# Fitting a helical minibinder to the β-sheet of a DUF6916 protein

An exposed β-sheet poses a mixed chemical problem. A binder must cover hydrophobic side chains while providing partners for any backbone groups it removes from water. A helix has largely used up its own backbone hydrogen bonds, so its side chains must do both jobs. Here the target is a DUF6916 domain-containing protein from unclassified Acidobacteriota, and the binder is a 90-residue helical minibinder.

Target sequence: MTERLEKAAFAENLNTKFLLRPDDEHIIELELTKIREVESEPDHEQFALVFHGPANVYLPQRIYPLEHERMGAISLFLVPTGRGENGFIYEAVFNRFIK

Starting binder: MDEILEVLEEIKEKIKEKRIDKPEAVIDLIEEIVEEYEEEAEDEEEIFILRYLANSLINGVLELEDEEDFYDEILEFLERLYEKVEKENN

In silico complex, binder last:
């Protein structure tokens, strides 16, 4: 069985920063601000990770390599979904099924 | 016909037809097919739904990309998602 990052692991790291390094000189901070649970059934789980990024950088939808102090290196497909008061909002959406 | 179901079926059929067994190629396929449906979308809500679907599909591929049996796993994922969506439409 392949270990995947559990929703609970992300929940333990709410309000922490995931780092994107587009080059050696720049770091973009994405703060995990919310986990939106869309569906939670015994055989199916759907949730979204909501990240808040800075106002001076817009990230197009793409797979991004992120680094986190506790969770390590994580690749996520992020889609911009809105603009907040202090920056842009991005989501990664998951559908998980129990075998 | 529900556009979500059509997208899922088209992705599954092309994976089988061309025996696409690499995660990056499946991601490219998902983006290509979803983009085609976005170009035909009637309103912004349909575009949002299609992008939300692509989001979950691509993150699903990323979760499965290291599996030895990735081909079988991605087809099962698509089939189970198809079945879930189909039941919710009834």
């Amino acid at each position: 069985m392949t270990e995947r990052l559990e929703k609970a692991a992300f929940a333990e790291n709410l309000n922490t920063k995931f780092l994107l390094r587009p080059d050696d000189e720049h770091i973009i901070e994405l703060e995990l601000t919310k986990i939106r649970e869309v569906e939670s059934e015994p055989d199916h789980e759907q949730f979204a990770l909501v990240f808040h990024g800075p106002a001076n950088v817009y990230l197009p939808q793409r797979i991004y390599p992120l680094e986190h102090e506790r969770m390590g290196a994580i690749s996520l497909f992020l889609v911009p979904t809105g603009r907040g008061e202090n920056g842009f909002i991005y989501e990664a959406v998951f559908n998980r099924f129990i075998k | 016909m529900d556009e979500i179901l059509e997208v899922l079926e088209e992705i599954k059929e092309k994976i089988k037809e061309k025996r696409i067994d690499k995660p990056e190629a499946v991601i490219d396929l998902i983006e290509e097919i979803v983009e085609e449906y976005e170009e035909e979308a009637e309103d912004e809500e349909e575009i949002f739904i299609l992008r939300y679907l692509a989001n979950s599909l691509i993150n699903g591929v990323l979760e499965l990309e290291d599996e030895e049996d990735f081909y079988d796993e991605i087809l099962e994922f698509l089939e189970r998602l198809y079945e879930k969506v189909e039941k919710e439409n009834n």

All structures and binding effects here come from a computer model and its scoring of the interface, not from measurements.

Binder helix 3 lies across the target's Ile63, Phe77 and Val93, while helix 4 covers its Asn95 and Phe97. Every substitution is in the binder. Each variant is built from and compared with the reference, meaning the best design so far, and its substitutions are kept only if it ranks better.

## Variant 1: p.Asn55Ser

With p.Asn55Ser, the ranking is essentially unchanged. Binder Asn55, on helix 3, rests against the target's Val79, Ala92 and Val93 and hydrogen-bonds to the backbone of Glu91 and Val93. Serine keeps the Val93 bond and trades Glu91 for the backbone of target Phe77. Binder Phe48, Arg51 and Tyr52 gain contacts, which may compensate for the smaller side chain.

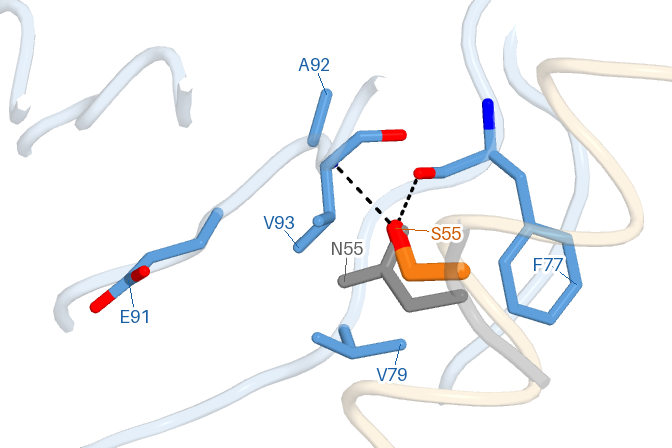
p.Asn55Ser, with the old side chain gray, the new one orange, and target Phe77, Val79, Glu91, Ala92 and Val93 blue. The close-ups each come from a single predicted structure, whose polar contacts are dashed; the text counts only contacts that most of the models share.

## Variant 2: p.Ser56Ala

The predicted effect of p.Ser56Ala is neutral. Binder Ser56, on helix 3, touches target Val93 and hydrogen-bonds to Asn95, whereas alanine only grazes them. The hydroxyl's bond may be worth little more than the cost of taking it out of water.

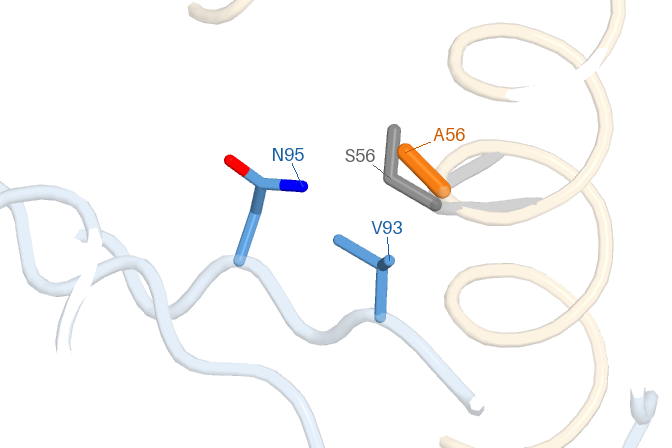
p.Ser56Ala beside target Val93 and Asn95.

## Variant 3: p.Glu63Met

The modelled interaction gets stronger with p.Glu63Met, which enters the reference. On helix 3, binder Glu63 lies against target Arg4 and Phe94 and forms a salt bridge with Arg96. Methionine instead nestles against target Leu5, Phe94 and Arg96. A flexible nonpolar chain apparently suits this patch well enough to outweigh losing both the salt bridge and binder Arg80's hydrogen bond to the backbone of target Ile98.

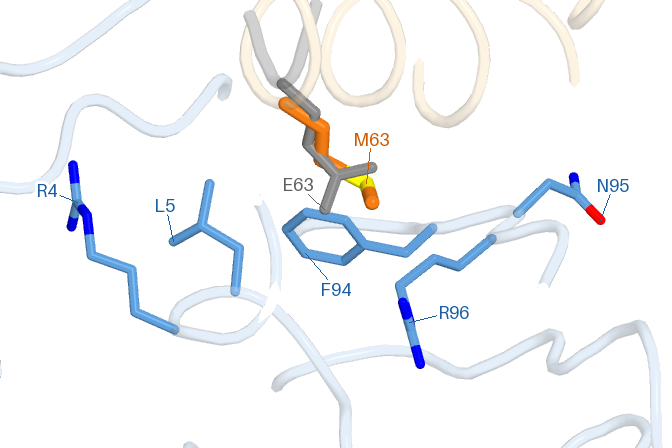
p.Glu63Met among target Arg4, Leu5, Phe94 and Arg96.

## Variant 4: p.Phe77Ile

The p.Phe77Ile variant ranks worse. The binder's own Phe77, on helix 4, covers target Asn95 and Phe97, but isoleucine reaches only Phe97. The shorter, branched side chain probably cannot replace the ring's broad face.

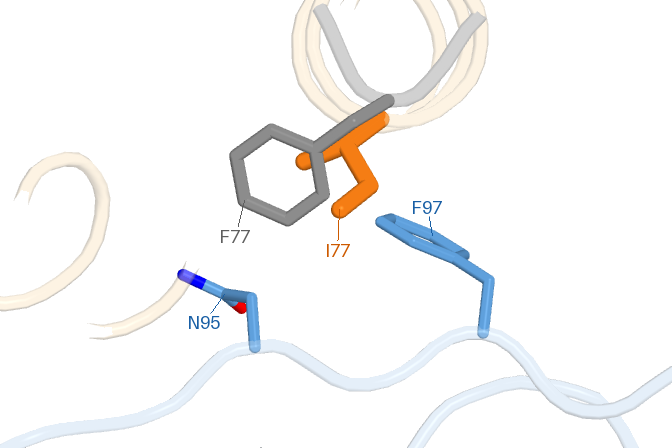
p.Phe77Ile opposite target Asn95 and Phe97.

## Variant 5: p.Asn55Ser and p.Lys84Arg

Together, p.Asn55Ser and p.Lys84Arg are inferior by the score. Serine still bonds to the target backbone, but loses asparagine's packing against target Phe77, Val79 and Ala92. On helix 4, arginine stays against target His44 but lacks lysine's salt bridges to Glu39 and Glu41. Binder Leu62 also loses target Phe77, and gains at binder Phe48, Arg51 and Tyr52 seem insufficient. This pair alone cannot show which substitution is responsible.

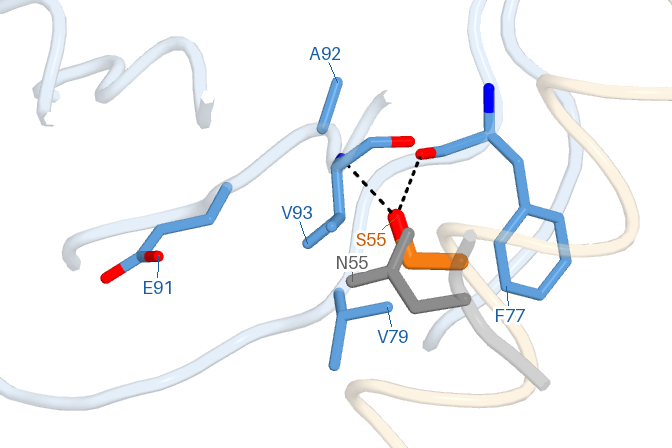
p.Asn55Ser with target Phe77, Val79, Ala92 and Val93.

## Variant 6: p.Ile58Trp and p.Phe77Arg

Combining p.Ile58Trp with p.Phe77Arg has a strongly negative predicted effect. In the reference, Ile58 on binder helix 3 fits against target Ile63 and Phe77, while binder Phe77 covers target Asn95 and Phe97. The variant cannot be placed reliably, so its contacts are unknown. Tryptophan may be too bulky, arginine may put charge where a nonpolar ring fits better, or both.

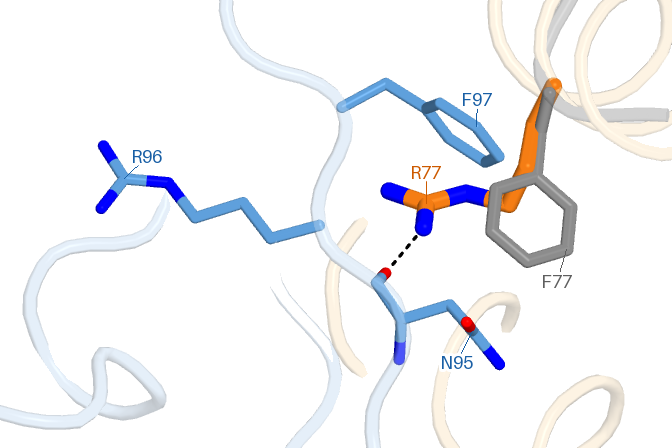
p.Phe77Arg near target Asn95, Arg96 and Phe97.

## Variant 7: p.Met63Glu and p.Leu81Met

With p.Met63Glu and p.Leu81Met, the modelled interaction gets much weaker. Glutamate restores the salt bridge to target Arg96 but loses contact with Phe94. Methionine at binder position 81, on helix 4, meets target Asn95 and Phe97 just as leucine does. Variant 3 suggests that the reversal at 63 contributes, although the contacts do not explain so large a drop.

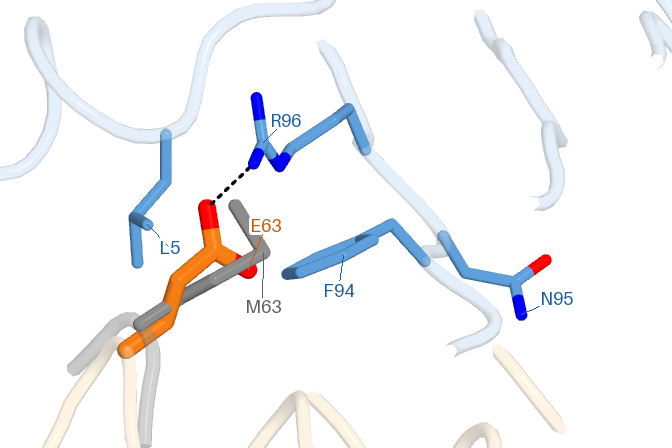
p.Met63Glu beside target Leu5, Phe94 and Arg96.

## Variant 8: p.Leu81Tyr

The p.Leu81Tyr variant ranks about level with the reference. Tyrosine preserves leucine's contacts with target Asn95 and Phe97 and adds a hydrogen bond to Asn95. Binder Tyr52 gains a bond to target Gln46, and binder Arg80 to the backbone of target Asp43, while binder Lys84 loses its salt bridge to target Glu41. The site appears to have room for a ring, without rewarding the extra polar contacts.

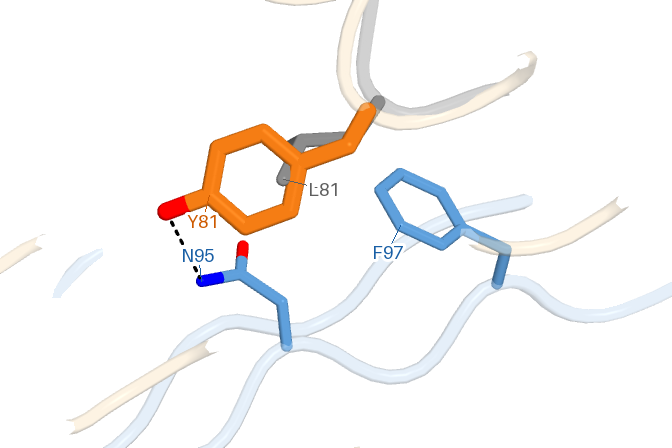
p.Leu81Tyr with target Asn95 and Phe97.

## Variant 9: p.Glu67Met and p.Arg80Val

The pair p.Glu67Met and p.Arg80Val ranks worse. Glu67, in a binder loop, only brushes target Met1 and Thr2, and methionine finds no lasting partner. On helix 4, valine touches target Phe97 as Arg80 does, and binder Lys84 even gains a salt bridge to target Asp43. The contacts offer no clear explanation, though valine's low helix propensity could contribute.

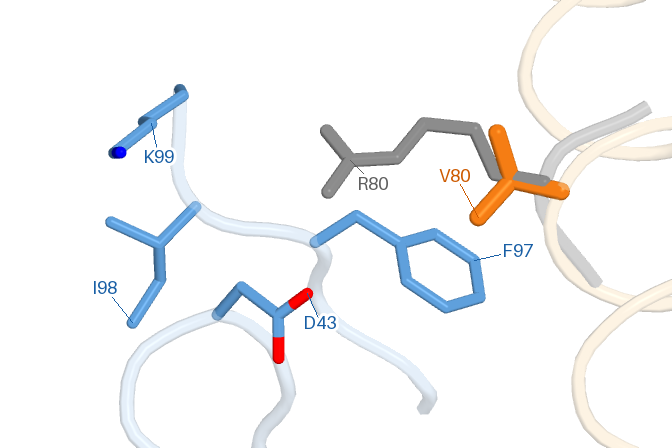
p.Arg80Val near target Asp43, Phe97, Ile98 and Lys99.

## Variant 10: p.Glu31Val and p.Asn59Trp

The variant carrying p.Glu31Val and p.Asn59Trp is far inferior by the score. Glu31, on binder helix 2, hardly reaches target Phe77. Asn59, on helix 3, hydrogen-bonds to the backbone of target Phe77 and Val93 and lies against Phe77 and Phe94. No dependable complex emerges for the variant. Forcing tryptophan into that polar niche is the likelier cause, but the pair does not isolate it.

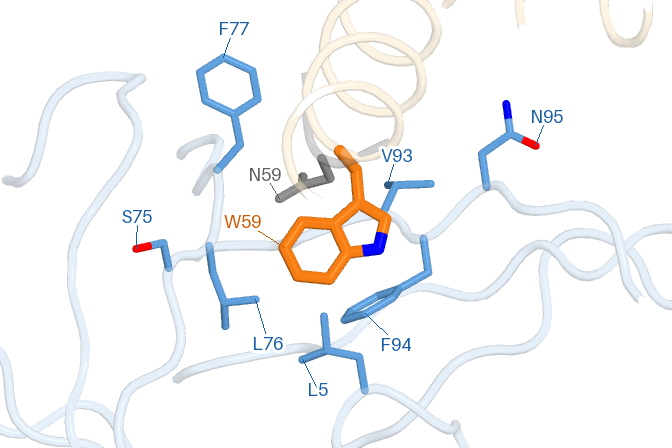
p.Asn59Trp among target Leu76, Phe77, Val93 and Phe94.

## Variant 11: p.Lys84Arg

On its own, p.Lys84Arg leaves the modelled interaction about as strong as before. Arginine retains the salt bridges to target Glu39 and Glu41 and the contact with His44, to which it adds a hydrogen bond. Either cation seems to serve this acidic patch, so the loss in variant 5 probably stems from the serine or from the combination.

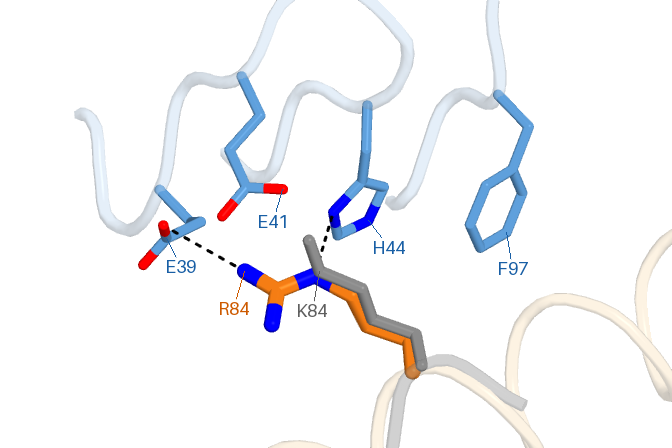
p.Lys84Arg with target Glu39, Glu41 and His44.

## Variant 12: p.Glu67Leu

Introducing p.Glu67Leu makes no appreciable difference to the ranking. The loop glutamate skims target Met1 and Thr2, and leucine skims only Met1. There is probably too little contact for added hydrophobicity to matter.

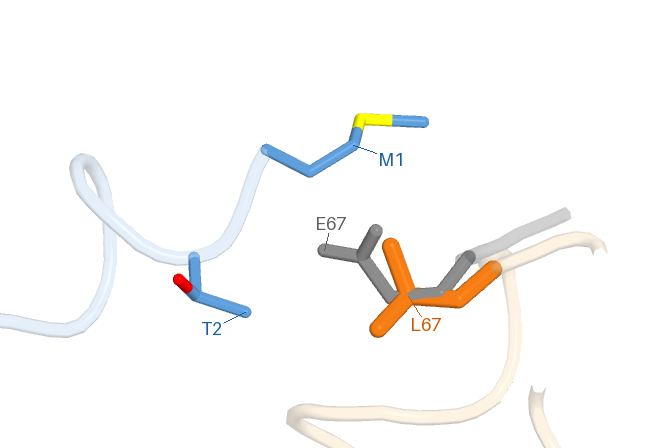
p.Glu67Leu near target Met1 and Thr2.

## Variant 13: p.Arg80Phe

For p.Arg80Phe, the predicted effect is negative. Phenylalanine keeps arginine's contact with target Phe97 and adds His44, so lost contacts are not the explanation. Together with the valine in variant 9, this suggests that the position prefers a long, charged side chain to a purely nonpolar one.

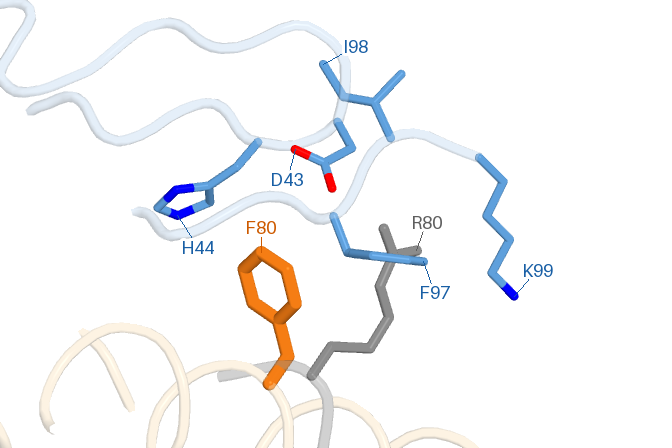
p.Arg80Phe beside target Asp43, His44 and Phe97.

## Variant 14: p.Glu67Arg

The charge reversal p.Glu67Arg is neutral by the score. Arginine gives up glutamate's faint contact with target Met1 and Thr2, while binder Leu62 picks up target Ser75. Acidic, nonpolar and basic residues all rank alike at 67, implying that it contributes little to the interface.

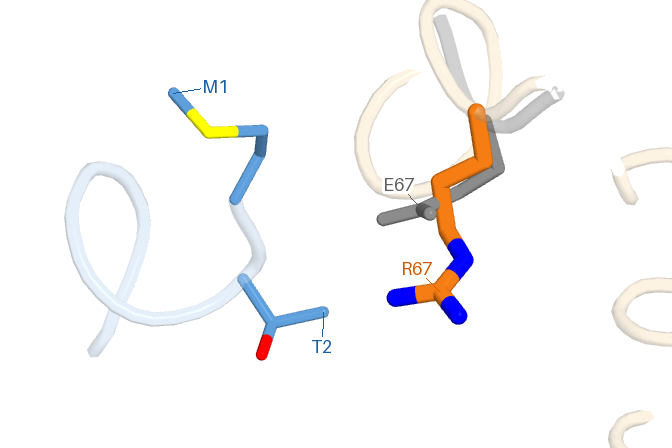
p.Glu67Arg with target Met1 and Thr2.

## Variant 15: p.Asn59Leu

The modelled interaction becomes far weaker with p.Asn59Leu, and the binder no longer has a reliable placement. Leucine is close to asparagine in size, but its side chain cannot hydrogen-bond to the backbone of target Phe77 and Val93. This points to the amide's chemistry as the requirement, which also fits the tryptophan result in variant 10.

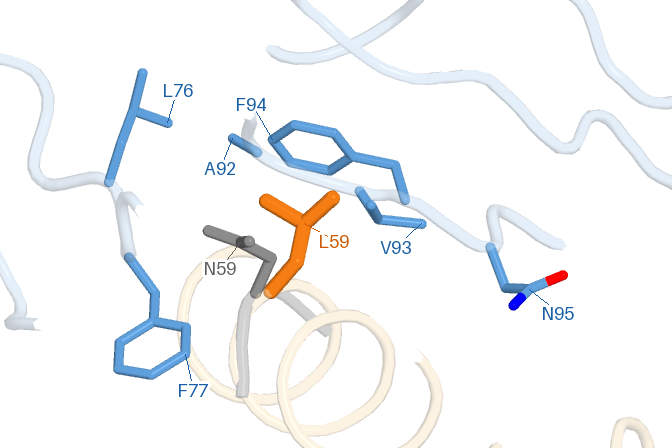
p.Asn59Leu overlaid on the reference's pose, with target Phe77, Val93 and Phe94.

## Variant 16: p.Asn55Ser and p.Glu67Ser

Pairing p.Asn55Ser with p.Glu67Ser gives a design that ranks worse. Binder Ser55 bonds to the backbone of target Phe77 and Val93 but loses Ala92, and binder Ser67 has no persistent partner. Binder Leu62 again loses target Phe77, although binder Arg51 gains target Val79 and binder Met63 gains a backbone hydrogen bond with target Thr2. Given the tolerance at 67, Ser55 is the more plausible cause.

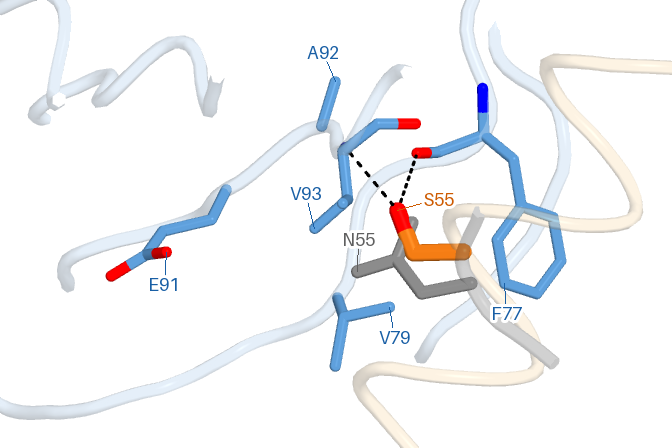
p.Asn55Ser beside target Phe77, Val79, Ala92 and Val93.

## Variant 17: p.Ala54Arg and p.Glu76Asp

Together, p.Ala54Arg and p.Glu76Asp are superior by the score, and both enter the reference. Ala54, on binder helix 3, has no stable contact with the target, and arginine only just reaches target Gln61 and Phe77. On helix 4, neither acid at position 76 engages the target. These contacts do not explain the gain, and neither substitution can take sole credit.

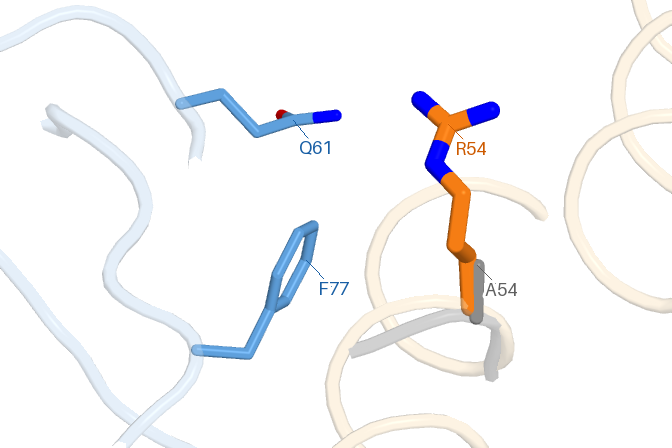
p.Ala54Arg near target Gln61 and Phe77.

## Variant 18: p.Asn55Ser

In this reference, p.Asn55Ser ranks far worse. Serine stays against target Phe77 and Val93 and keeps the Val93 backbone bond, but loses Val79, Ala92 and the bond to Glu91. Unlike in variant 1, it makes no replacement bond to the backbone of target Phe77. Binder Leu62 also loses that residue, while binder Glu73 gains a salt bridge to target Lys99. Serine's adequacy seems to depend on how the surrounding interface adjusts.

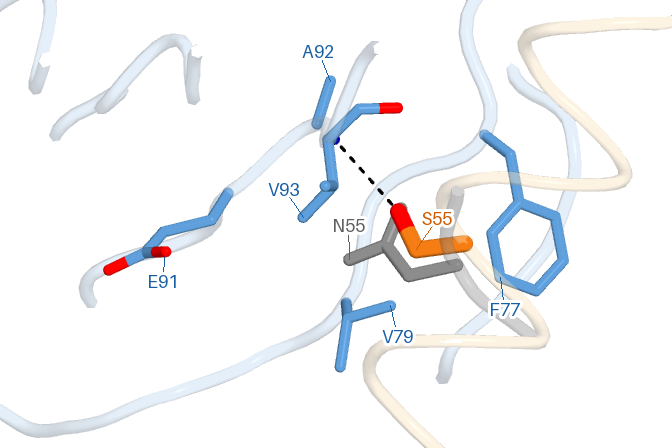
p.Asn55Ser among target Phe77, Val79, Glu91, Ala92 and Val93.

## The resulting design

The best design is variant 17, carrying p.Ala54Arg, p.Glu63Met and p.Glu76Asp. It ranks far better than the start, and its interface is predicted with confidence.

Final binder: MDEILEVLEEIKEKIKEKRIDKPEAVIDLIEEIVEEYEEEAEDEEEIFILRYLRNSLINGVLMLEDEEDFYDEILDFLERLYEKVEKENN

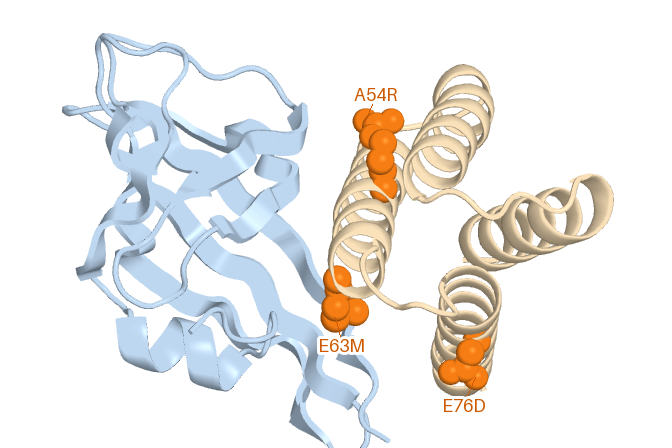
The final complex, with the target pale blue, the binder pale orange and the side chains that differ from the start as orange spheres.

## What this target wants from a binder

The predictions favor a helix that offers side-chain amides to the target's strand backbone. Binder Asn59, bonding to target Phe77 and Val93, is the clearest case, and Asn55 is more dependable than serine. Nonpolar residues surround this polar centre: binder Ile27, Ile58 and Leu62 cover the patch around target Ile63, and methionine is preferred to glutamate at binder position 63, beside target Leu5 and Arg96.

On binder helix 4, the predictions favor phenylalanine at 77 and leucine or tyrosine at 81 over target Asn95 and Phe97, with arginine at 80. Either lysine or arginine at 84 suits target Glu39 and Glu41. Binder Arg54 and Asp76 are favored as a pair for unclear reasons, while 56 accepts alanine and 67 tolerates varied chemistry.

The changes to avoid, by these predictions, are hydrophobic replacements at binder positions 59 and 80, loss of the ring at 77, and shortening Asn55 to serine.